# Designing a minibinder against lipid A deacylase

The target is lipid A deacylase from Comamonadaceae.

Target sequence: MMKTRNLAPLAAAAMLLLSTLPAHALDLTPSGVEVIGGPGRQGTAQAGAGLLWDWSWRSQHAFLITGQTELILTQWRYDAVNGGKDSLQQITLLPMFRFVPEEGRSPFFLELGIGATYLTQHFETPHKEFGSQWNFYDTLGGGYRFGTRGEHEVGLRLLHVSNAGLKKPNPGDEFLLLRYAYRF

Starting binder sequence: PTEEQKIALELIDLMEDFFDARKDDFADILKDAGFSPELIKLIFSTMTAMIKGTKKALEEEALQ

This is the structural model for those sequences.
């Protein structure tokens, strides 16, 4: 029998992400843009673009911890149930924590985020079906910053999309995504 | 350790748990995309090393 995973750390991470929003007036001017895309399971793939809002919050340790909020629009392409290809759009709001080595001086970073995502239609393939258009967007990534101001980023993200069992069926899907970002 | 240090350690533990729970699924994506077993192993060992290095650095800080 598989041991039930304790979800308290995930709930704590979500509450921590919410607590990083600024207490003062919301600034809607984006910090940058990104493009992202890559393969998923069973021939599914996605690609798209997003906007970034860097947090002013910083927590200084051996690693600098900060983050950004992302609004991402991607398109999925996948095998249709009765042959051929189908597509849908995914709209994601993603708080993302970022860990930067050497007290923030490193060009490298790790990142972890849990967000909300919406699929614009029912996802169904010959292999699987999502019971909900609303899902969680769980991602772990890393990358490298370059340019005179560190304004360019390239990186990879491991993405898991599911509704955590709130609606059935809930097989989930995984994507490996290549990312490029530019901060203004 | 401070409360912020405890939270940082919990976040890195979540990274490790996410990676360990999903790595076989992501390996399948890479295999289906035509990546060699050697490259897949390199990618995952690099990610493991980065996560473990981050965790070790934060744990050492928390002991001070």
């Amino acid at each position: 029998m598989m041991k039930t995973r304790n979800l308290a750390p995930l709930a704590a991470a979500a509450m921590l992400l919410l607590s990083t929003l600024p207490a003062h007036a919301l600034d809607l001017t984006p910090s940058g843009v990104e493009v992202i895309g890559g393969p998923g399971r069973q021939g599914t793939a996605q690609a798209g673009a997003g906007l970034l809002w860097d947090w002013s919050w910083r927590s200084q340790h051996a690693f600098l911890i900060t983050g950004q909020t992302e609004l991402i629009l991607t398109q999925w392409r996948y095998d249709a149930v009765n042959g051929g290809k189908d597509s849908l759009q995914q709209i994601t709001l993603l708080p993302m924590f970022r860990f930067v080595p050497e007290e923030g001086r490193s060009p490298f970073f790790l990142e972890l985020g849990i967000g909300a995502t919406y699929l614009t239609q029912h996802f169904e393939t010959p292999h699987k079906e999502f019971g909900s258009q609303w899902n969680f967007y769980d991602t772990l990534g890393g990358g490298y910053r370059f340019g005179t101001r560190g304004e360019h980023e390239v990186g990879l993200r491991l993405l898991h999309v599911s509704n955590a069992g709130l609606k059935k069926p809930n097989p989930g899907d995984e994507f490996l995504l290549l990312r490029y970002a530019y901060r203004f | 350790p401070t409360e912020e240090q405890k939270i940082a350690l919990e976040l890195i533990d979540l990274m490790e748990d996410f990676f360990d729970a999903r790595k076989d699924d992501f390996a399948d994506i890479l295999k289906d995309a035509g990546f060699s077993p050697e490259l897949i192993k390199l990618i995952f060992s690099t990610m493991t090393a980065m996560i473990k290095g981050t965790k070790k650095a934060l744990e050492e800080e928390a002991l001070q």

All structures and binding changes described here are computational predictions, not experimental observations.

## Step 1: p.Glu4Asp, p.Asp17Ala and p.Phe26Leu

With p.Glu4Asp, p.Asp17Ala and p.Phe26Leu in the binder's first helix, predicted binding is far weaker. Originally, Glu4 hydrogen-bonds to target Ser59, Asp17 forms a salt bridge with target Arg5, and Phe26 lies against target Leu158, Leu159, Glu174 and Phe175. The variant cannot be placed reliably, and no single swap can be blamed.

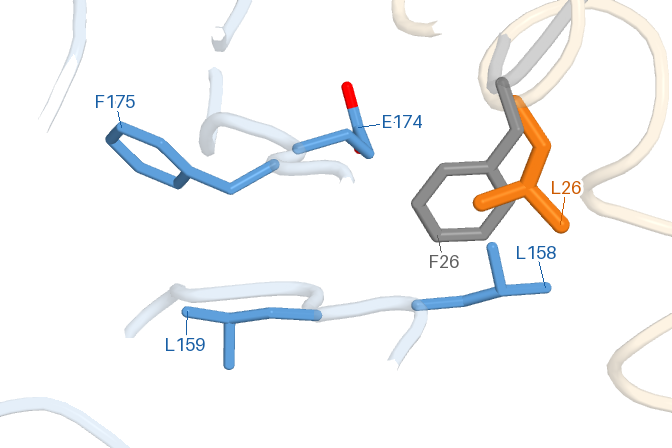
The p.Phe26Leu swap, overlaid on the earlier complex, with the old side chain gray, the new one orange and target Leu158, Leu159, Glu174 and Phe175 blue. In every panel, a dashed line is a polar contact in that particular model; only those that persist from model to model count as bonds in the text.

## Step 2: p.Phe26Met

Alone, p.Phe26Met comes out behind the starting design in the prediction. Methionine reaches the same target residues as phenylalanine, so the difference probably lies in the quality of fit: a flat, rigid ring may cover these strands better than a flexible chain.

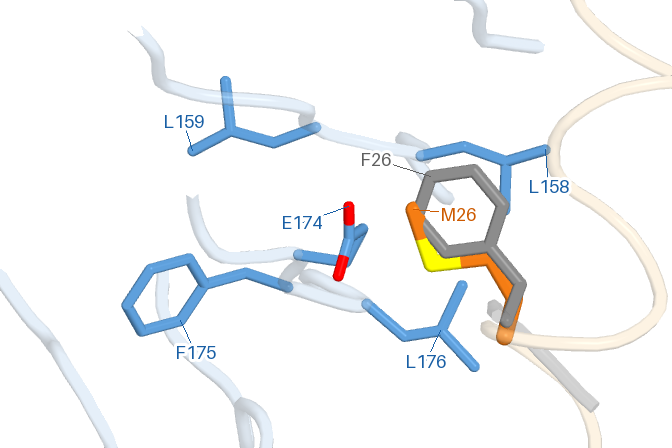
The p.Phe26Met swap beside target Leu158, Leu159, Glu174 and Phe175.

## Step 3: p.Ile7Thr and p.Glu61Tyr

Pairing p.Ile7Thr with p.Glu61Tyr sends computed binding down, so the starting design stays. Binder position 7 has no lasting contact in either form. In the second helix, Glu61 hydrogen-bonds to target His61 and the backbone of target Ala62, whereas tyrosine merely rests against the histidine. Losing those bonds is the likelier cause, although the swaps are not separated.

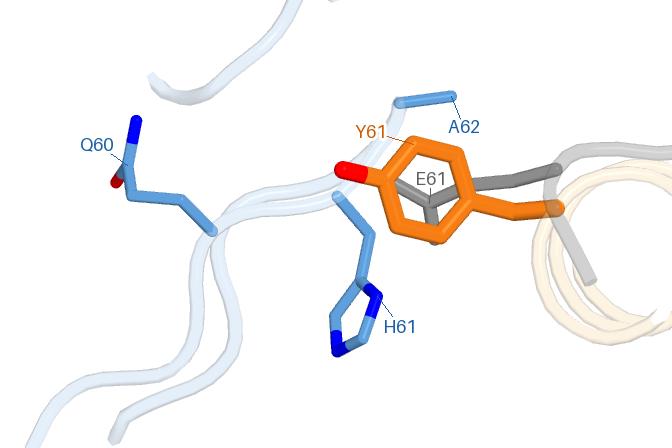
The p.Glu61Tyr swap beside target Gln60, His61 and Ala62.

## Step 4: p.Ile7Phe, p.Asp25Tyr and p.Met47Phe

Together, p.Ile7Phe, p.Asp25Tyr and p.Met47Phe come out ahead in the prediction and are carried forward. Binder Phe7 reaches target Ala13 and Phe97. Tyr25 gives up aspartate's salt bridge to target Arg41 but stays against it, and removes a negative charge beside target Glu174. In the second helix, Phe47 keeps target Leu140 and trades Leu158 for Leu110 and Gly141.

Added aromatic surface and less repulsion plausibly outweigh the lost salt bridges, which include those of binder Asp17 and Asp28. The credit belongs to the set.

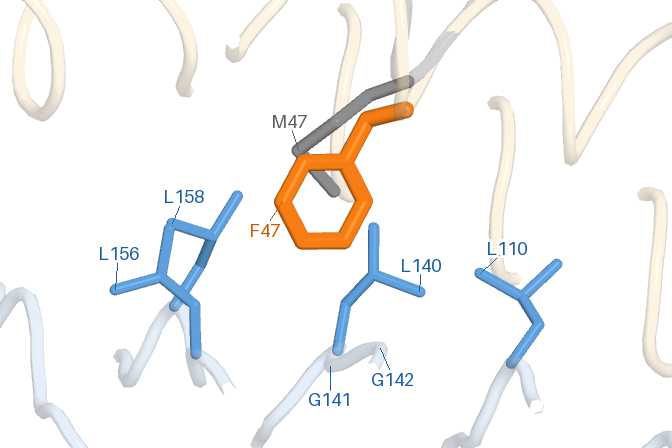
The p.Met47Phe swap among target Leu110, Leu140, Gly141 and Leu158.

## Step 5: p.Ile29Val

With p.Ile29Val, computed binding goes up, and the swap is kept. Valine, one carbon smaller, still meets target Pro39, Gly40, Arg41 and Glu174 but lets go of Phe175. Binder Ala33 now reaches target Pro39, suggesting that less bulk lets this end of the first helix settle closer.

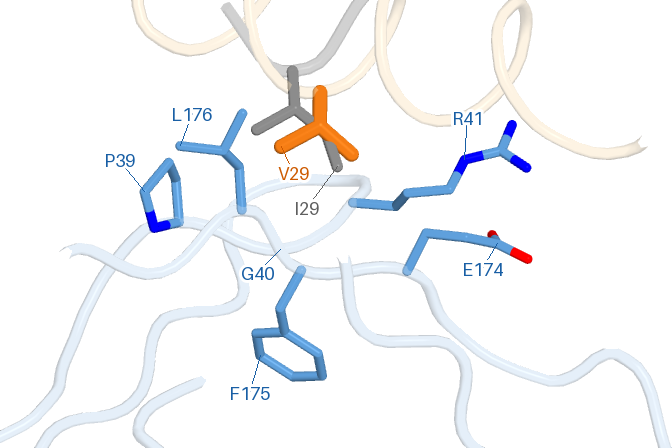
The p.Ile29Val swap beside target Pro39, Gly40, Arg41, Glu174 and Phe175.

## Step 6: p.Leu14Met and p.Asp17Gly

The swaps p.Leu14Met and p.Asp17Gly leave predicted binding about the same and are not adopted. Binder position 14 moves from target Arg5, Leu7 and Leu10 to Leu112. Glycine removes Asp17's salt bridge to target Arg5, which is present again in the best design so far. Contacts with the target's N-terminal stretch may be worth little, or the changes may cancel.

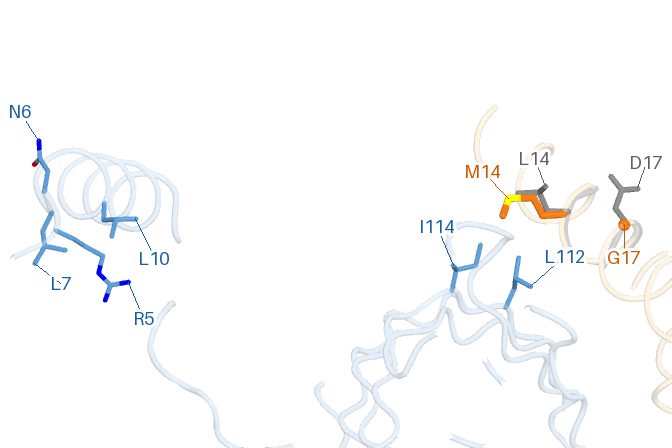
The p.Leu14Met and p.Asp17Gly swaps with target Arg5, Leu7, Leu10 and Leu112.

## Step 7: p.Arg22Leu, p.Tyr25Phe, p.Val29Leu and p.Ala57Ile

Combining p.Arg22Leu, p.Tyr25Phe, p.Val29Leu and p.Ala57Ile puts the design far behind in the prediction. The binder sits differently: Leu29 leaves target Pro39, Gly40 and Arg41 for Leu158 and Leu176, and position 57 moves from target Phe63 to His61. Leu22 keeps target His160 and adds Asp138, while Phe25 stays by target Glu174. The added hydrophobicity apparently cannot make up for the altered fit.

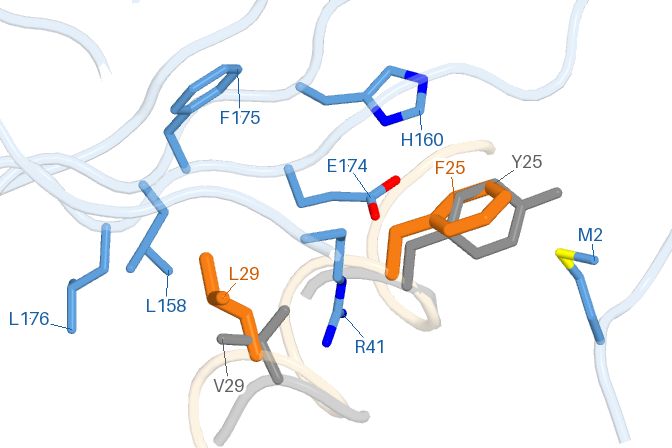
The p.Val29Leu and p.Tyr25Phe swaps near target Leu158, Glu174 and Leu176, with the old binder overlaid on the new placement.

## Step 8: p.Gln5Met, p.Arg22Leu and p.Met50Gln

After p.Gln5Met, p.Arg22Leu and p.Met50Gln, computed binding drops sharply, and no dependable complex emerges. Beforehand, Gln5 only grazes target His61, Arg22 lies against target His160, and Met50 covers target Leu110. A polar amide may suit that leucine poorly. Leu22 also recurs in a second large loss, which is suggestive but does not isolate it.

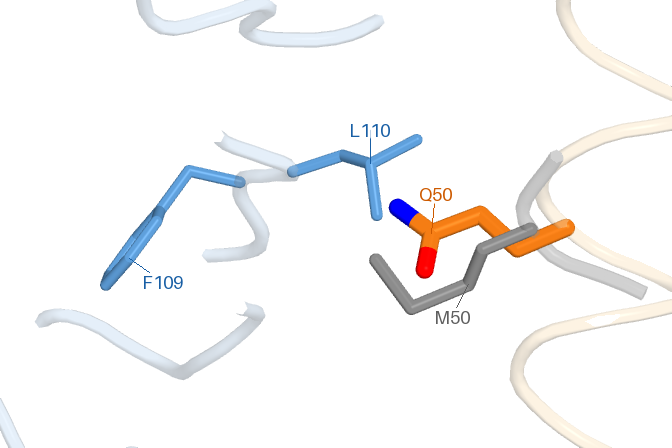
The p.Met50Gln swap, overlaid on the earlier complex, beside target Phe109 and Leu110.

## Step 9: p.Glu4Ser and p.Leu30Met

With p.Glu4Ser and p.Leu30Met, predicted binding is stronger, and both join the best design so far. Ser4 loses glutamate's hydrogen bond to target Ser59 and only brushes that loop. Met30, like leucine, touches target Leu176, which binder Phe35 now reaches too. Better enclosure of that leucine may explain the gain, though either swap could contribute.

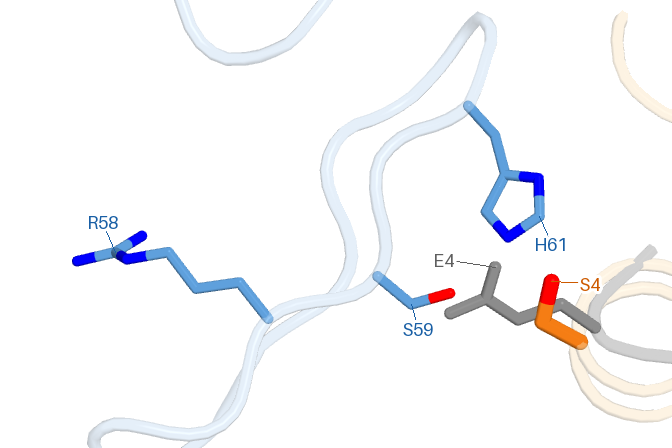
The p.Glu4Ser swap near target Arg58, Ser59 and His61.

## Step 10: p.Phe18Thr, p.Val29Tyr, p.Phe47Tyr and p.Glu61Ser

The set p.Phe18Thr, p.Val29Tyr, p.Phe47Tyr and p.Glu61Ser makes predicted binding much weaker. The binder shifts, Thr18 loses the ring's contacts with target Leu140, Leu158 and His160, and Ser61 releases the target loop. Tyr29 hydrogen-bonds to the target backbone at Pro39 and Leu176, as does Tyr47 at Glu111 and Gly141. These new bonds seem a poor exchange, perhaps because burying a hydroxyl also costs its bonds to water.

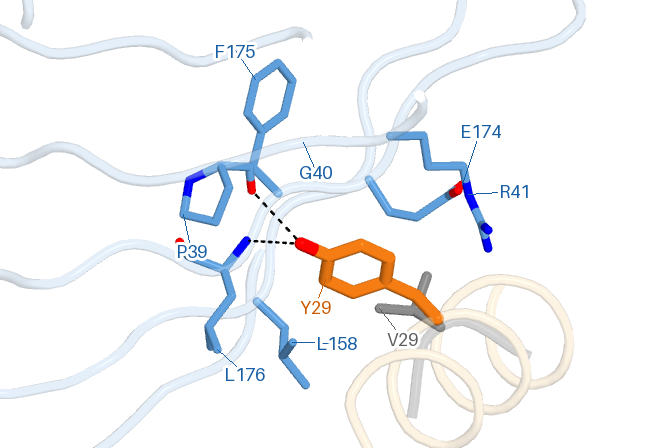
The p.Val29Tyr swap near target Pro39, Arg41 and Leu176, with the old binder overlaid on the new placement.

## Step 11: p.Lys6Glu, p.Phe19Leu, p.Thr54Ser and p.Lys55Arg

The design with p.Lys6Glu, p.Phe19Leu, p.Thr54Ser and p.Lys55Arg comes out ahead in the prediction, and all four are kept. Binder positions 6 and 55 make no stable contact before or after. Leu19 keeps target Leu140 but loses Leu158, and Ser54 keeps target Phe63 but loses Phe99. Neighbours rearrange, with binder Ile12 reaching target Phe99 and binder Leu58 moving from that ring to target Phe63. Smaller side chains may ease the fit, but the contacts do not clearly explain the gain.

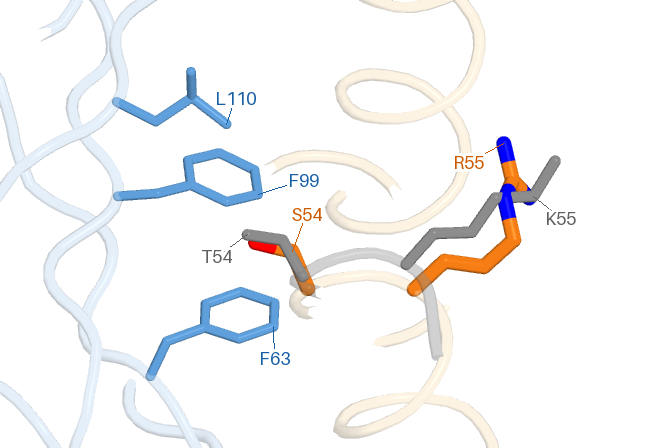
The p.Thr54Ser and p.Lys55Arg swaps with target Phe63, Phe99 and Leu110.

## Step 12: p.Ala8Glu, p.Glu10Met, p.Met15Arg and p.Phe26Ile

With p.Ala8Glu, p.Glu10Met, p.Met15Arg and p.Phe26Ile, computed binding goes down steeply, leaving the binder's placement uncertain. In the best design so far, Glu10 has no regular partner, but Ala8 touches target Phe63 and Met15 nestles among target Phe99, Leu110, Leu112 and Leu140. Burying charges in such oily surroundings is probably costly, and losing the Phe26 ring may add to the damage.

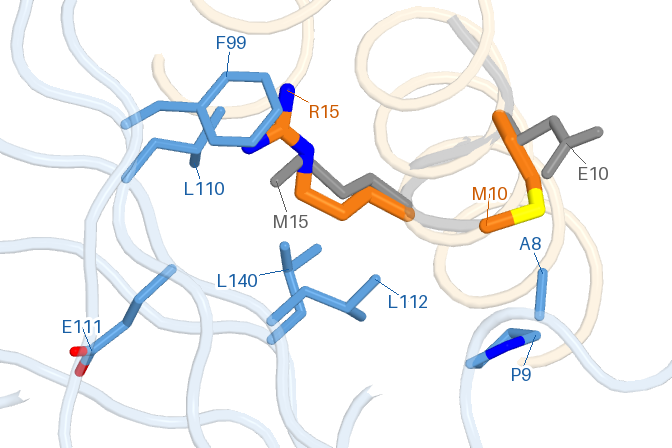
The p.Met15Arg and p.Glu10Met swaps, overlaid on the earlier complex, with target Pro9, Phe99, Leu110, Leu112 and Leu140.

## Step 13: p.Phe44Leu

The swap p.Phe44Leu comes out roughly level in the prediction and is not retained. Neither side chain at this second-helix position holds a target contact, which fits the result. Binder Met50 loses touch with target Phe109 at no evident cost.

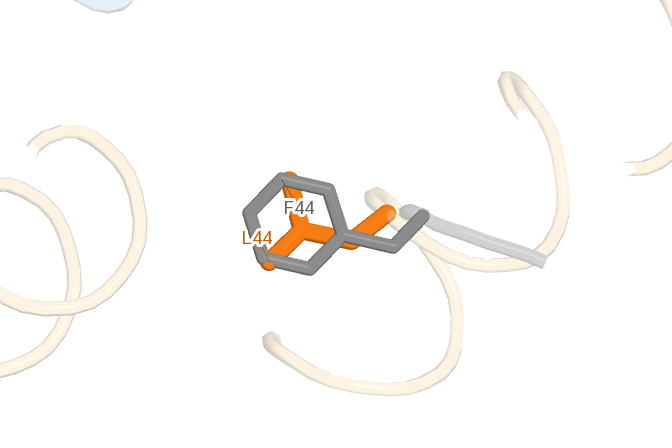
The p.Phe44Leu swap, with no target residue near enough to draw.

## Step 14: p.Leu14Met, p.Tyr25Ser and p.Ser54Thr

Under p.Leu14Met, p.Tyr25Ser and p.Ser54Thr, computed binding holds about steady, and none is kept. Met14 trades target Leu112 for Leu10, and Thr54 regains target Phe99. Ser25 hydrogen-bonds to target Arg41 while staying against Glu174. Unless the swaps offset one another, binder position 25 does not need a ring, and being uncharged may matter more.

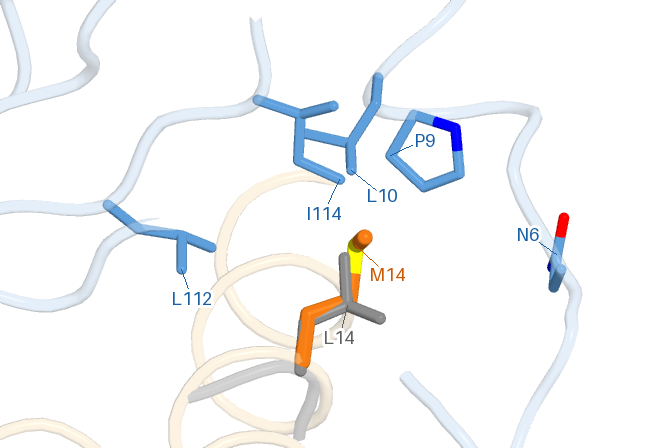
The p.Leu14Met swap with target Pro9, Leu10, Leu112 and Ile114.

## Step 15: p.Met15Phe, p.Leu19Phe, p.Val29Tyr and p.Ala33Ile

Introducing p.Met15Phe, p.Leu19Phe, p.Val29Tyr and p.Ala33Ile leaves predicted binding far weaker. Phe15 gains target Phe97 but loses Leu110 and Leu140, while Phe19 stays on that last leucine. Tyr29 again bonds to the target backbone, and position 33 moves from target Pro39 to Leu176. Every swap adds bulk and the binder shifts, so crowding is a reasonable inference.

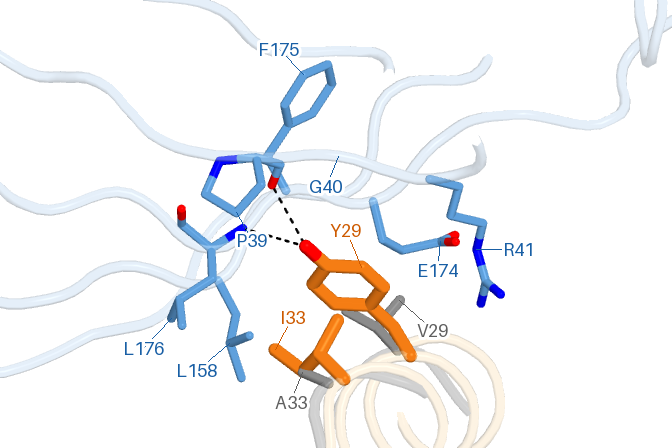
The p.Val29Tyr and p.Ala33Ile swaps near target Pro39, Glu174 and Leu176, with the old binder overlaid on the new placement.

## Step 16: p.Glu3Pro

With p.Glu3Pro, predicted binding is essentially unchanged, and Glu3 stays. Neither residue engages the target, and proline is often tolerated in a helix's first turn. A salt bridge appears between binder Arg22 and target Glu174 without apparent benefit.

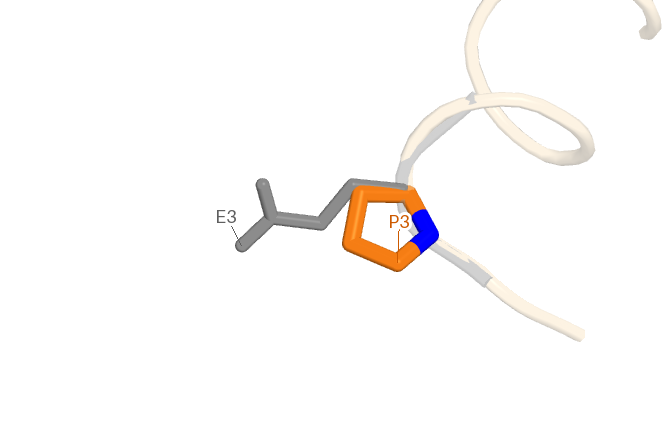
The p.Glu3Pro swap, with no target residue within drawing range.

## Step 17: p.Glu10Val, p.Met50Val, p.Ser54Ile and p.Glu61Tyr

The combination of p.Glu10Val, p.Met50Val, p.Ser54Ile and p.Glu61Tyr falls behind in the prediction. Binder position 10 remains unengaged. Ile54 adds target Phe99 and Leu110, but Val50 loses target Phe109, and Tyr61 loses the backbone hydrogen bond to target Ala62. That last loss echoes step 3 and is a plausible contributor, though never tested alone.

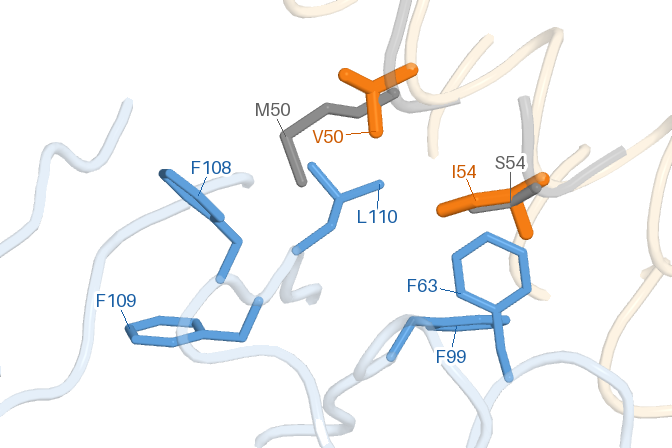
The p.Ser54Ile and p.Met50Val swaps with target Phe63, Phe99, Phe109 and Leu110.

## The resulting design and what the target favors

The best design overall comes from step 11 and carries the swaps of steps 4, 5, 9 and 11. Its predicted binding is far stronger than the starting design's, and its interface is modelled with confidence.

Final binder sequence: PTESQEFALELIDLMEDFLDARKDYFADVMKDAGFSPELIKLIFSTFTAMIKGSRKALEEEALQ

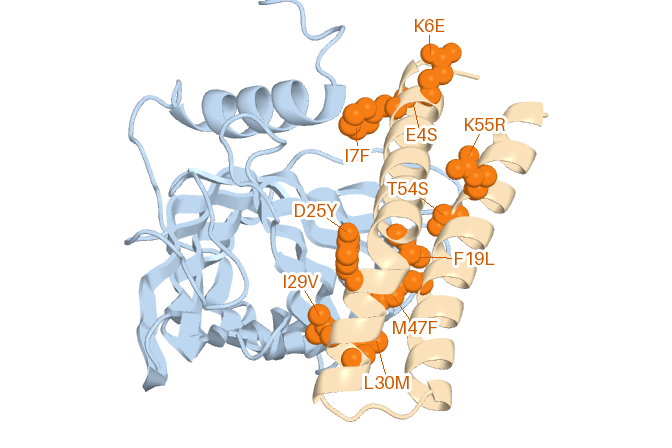
The whole final complex, with the target pale blue, the binder pale orange and side chains that differ from the start as orange spheres.

The predictions favor a hydrophobic helical face laid across the target's strands. Binder Leu11, Met15, Phe18, Phe26, Phe47 and Met50 form its core, covering target Phe97, Phe99, Leu110, Leu112, Leu140, Leu158 and Phe175. Binder Phe7 extends it at one end, and Met30 and Phe35 at the other. The clearest preferences, each isolated by a single swap, are phenylalanine over methionine at binder position 26 and valine over isoleucine at 29.

Combined swaps suggest, less firmly, an uncharged residue at binder position 25, arginine at 22 against target His160, and glutamate at 61 to hydrogen-bond with the target loop. Leucine at 19 and serine at 54 are large enough, and positions 3 and 44 tolerate the swaps tried.

The predictions disfavor designs that put charged or polar groups into the hydrophobic face, or add bulk around binder position 29, even when new hydrogen bonds form. They favor broad nonpolar coverage of the strands, with small side chains where the helices come close.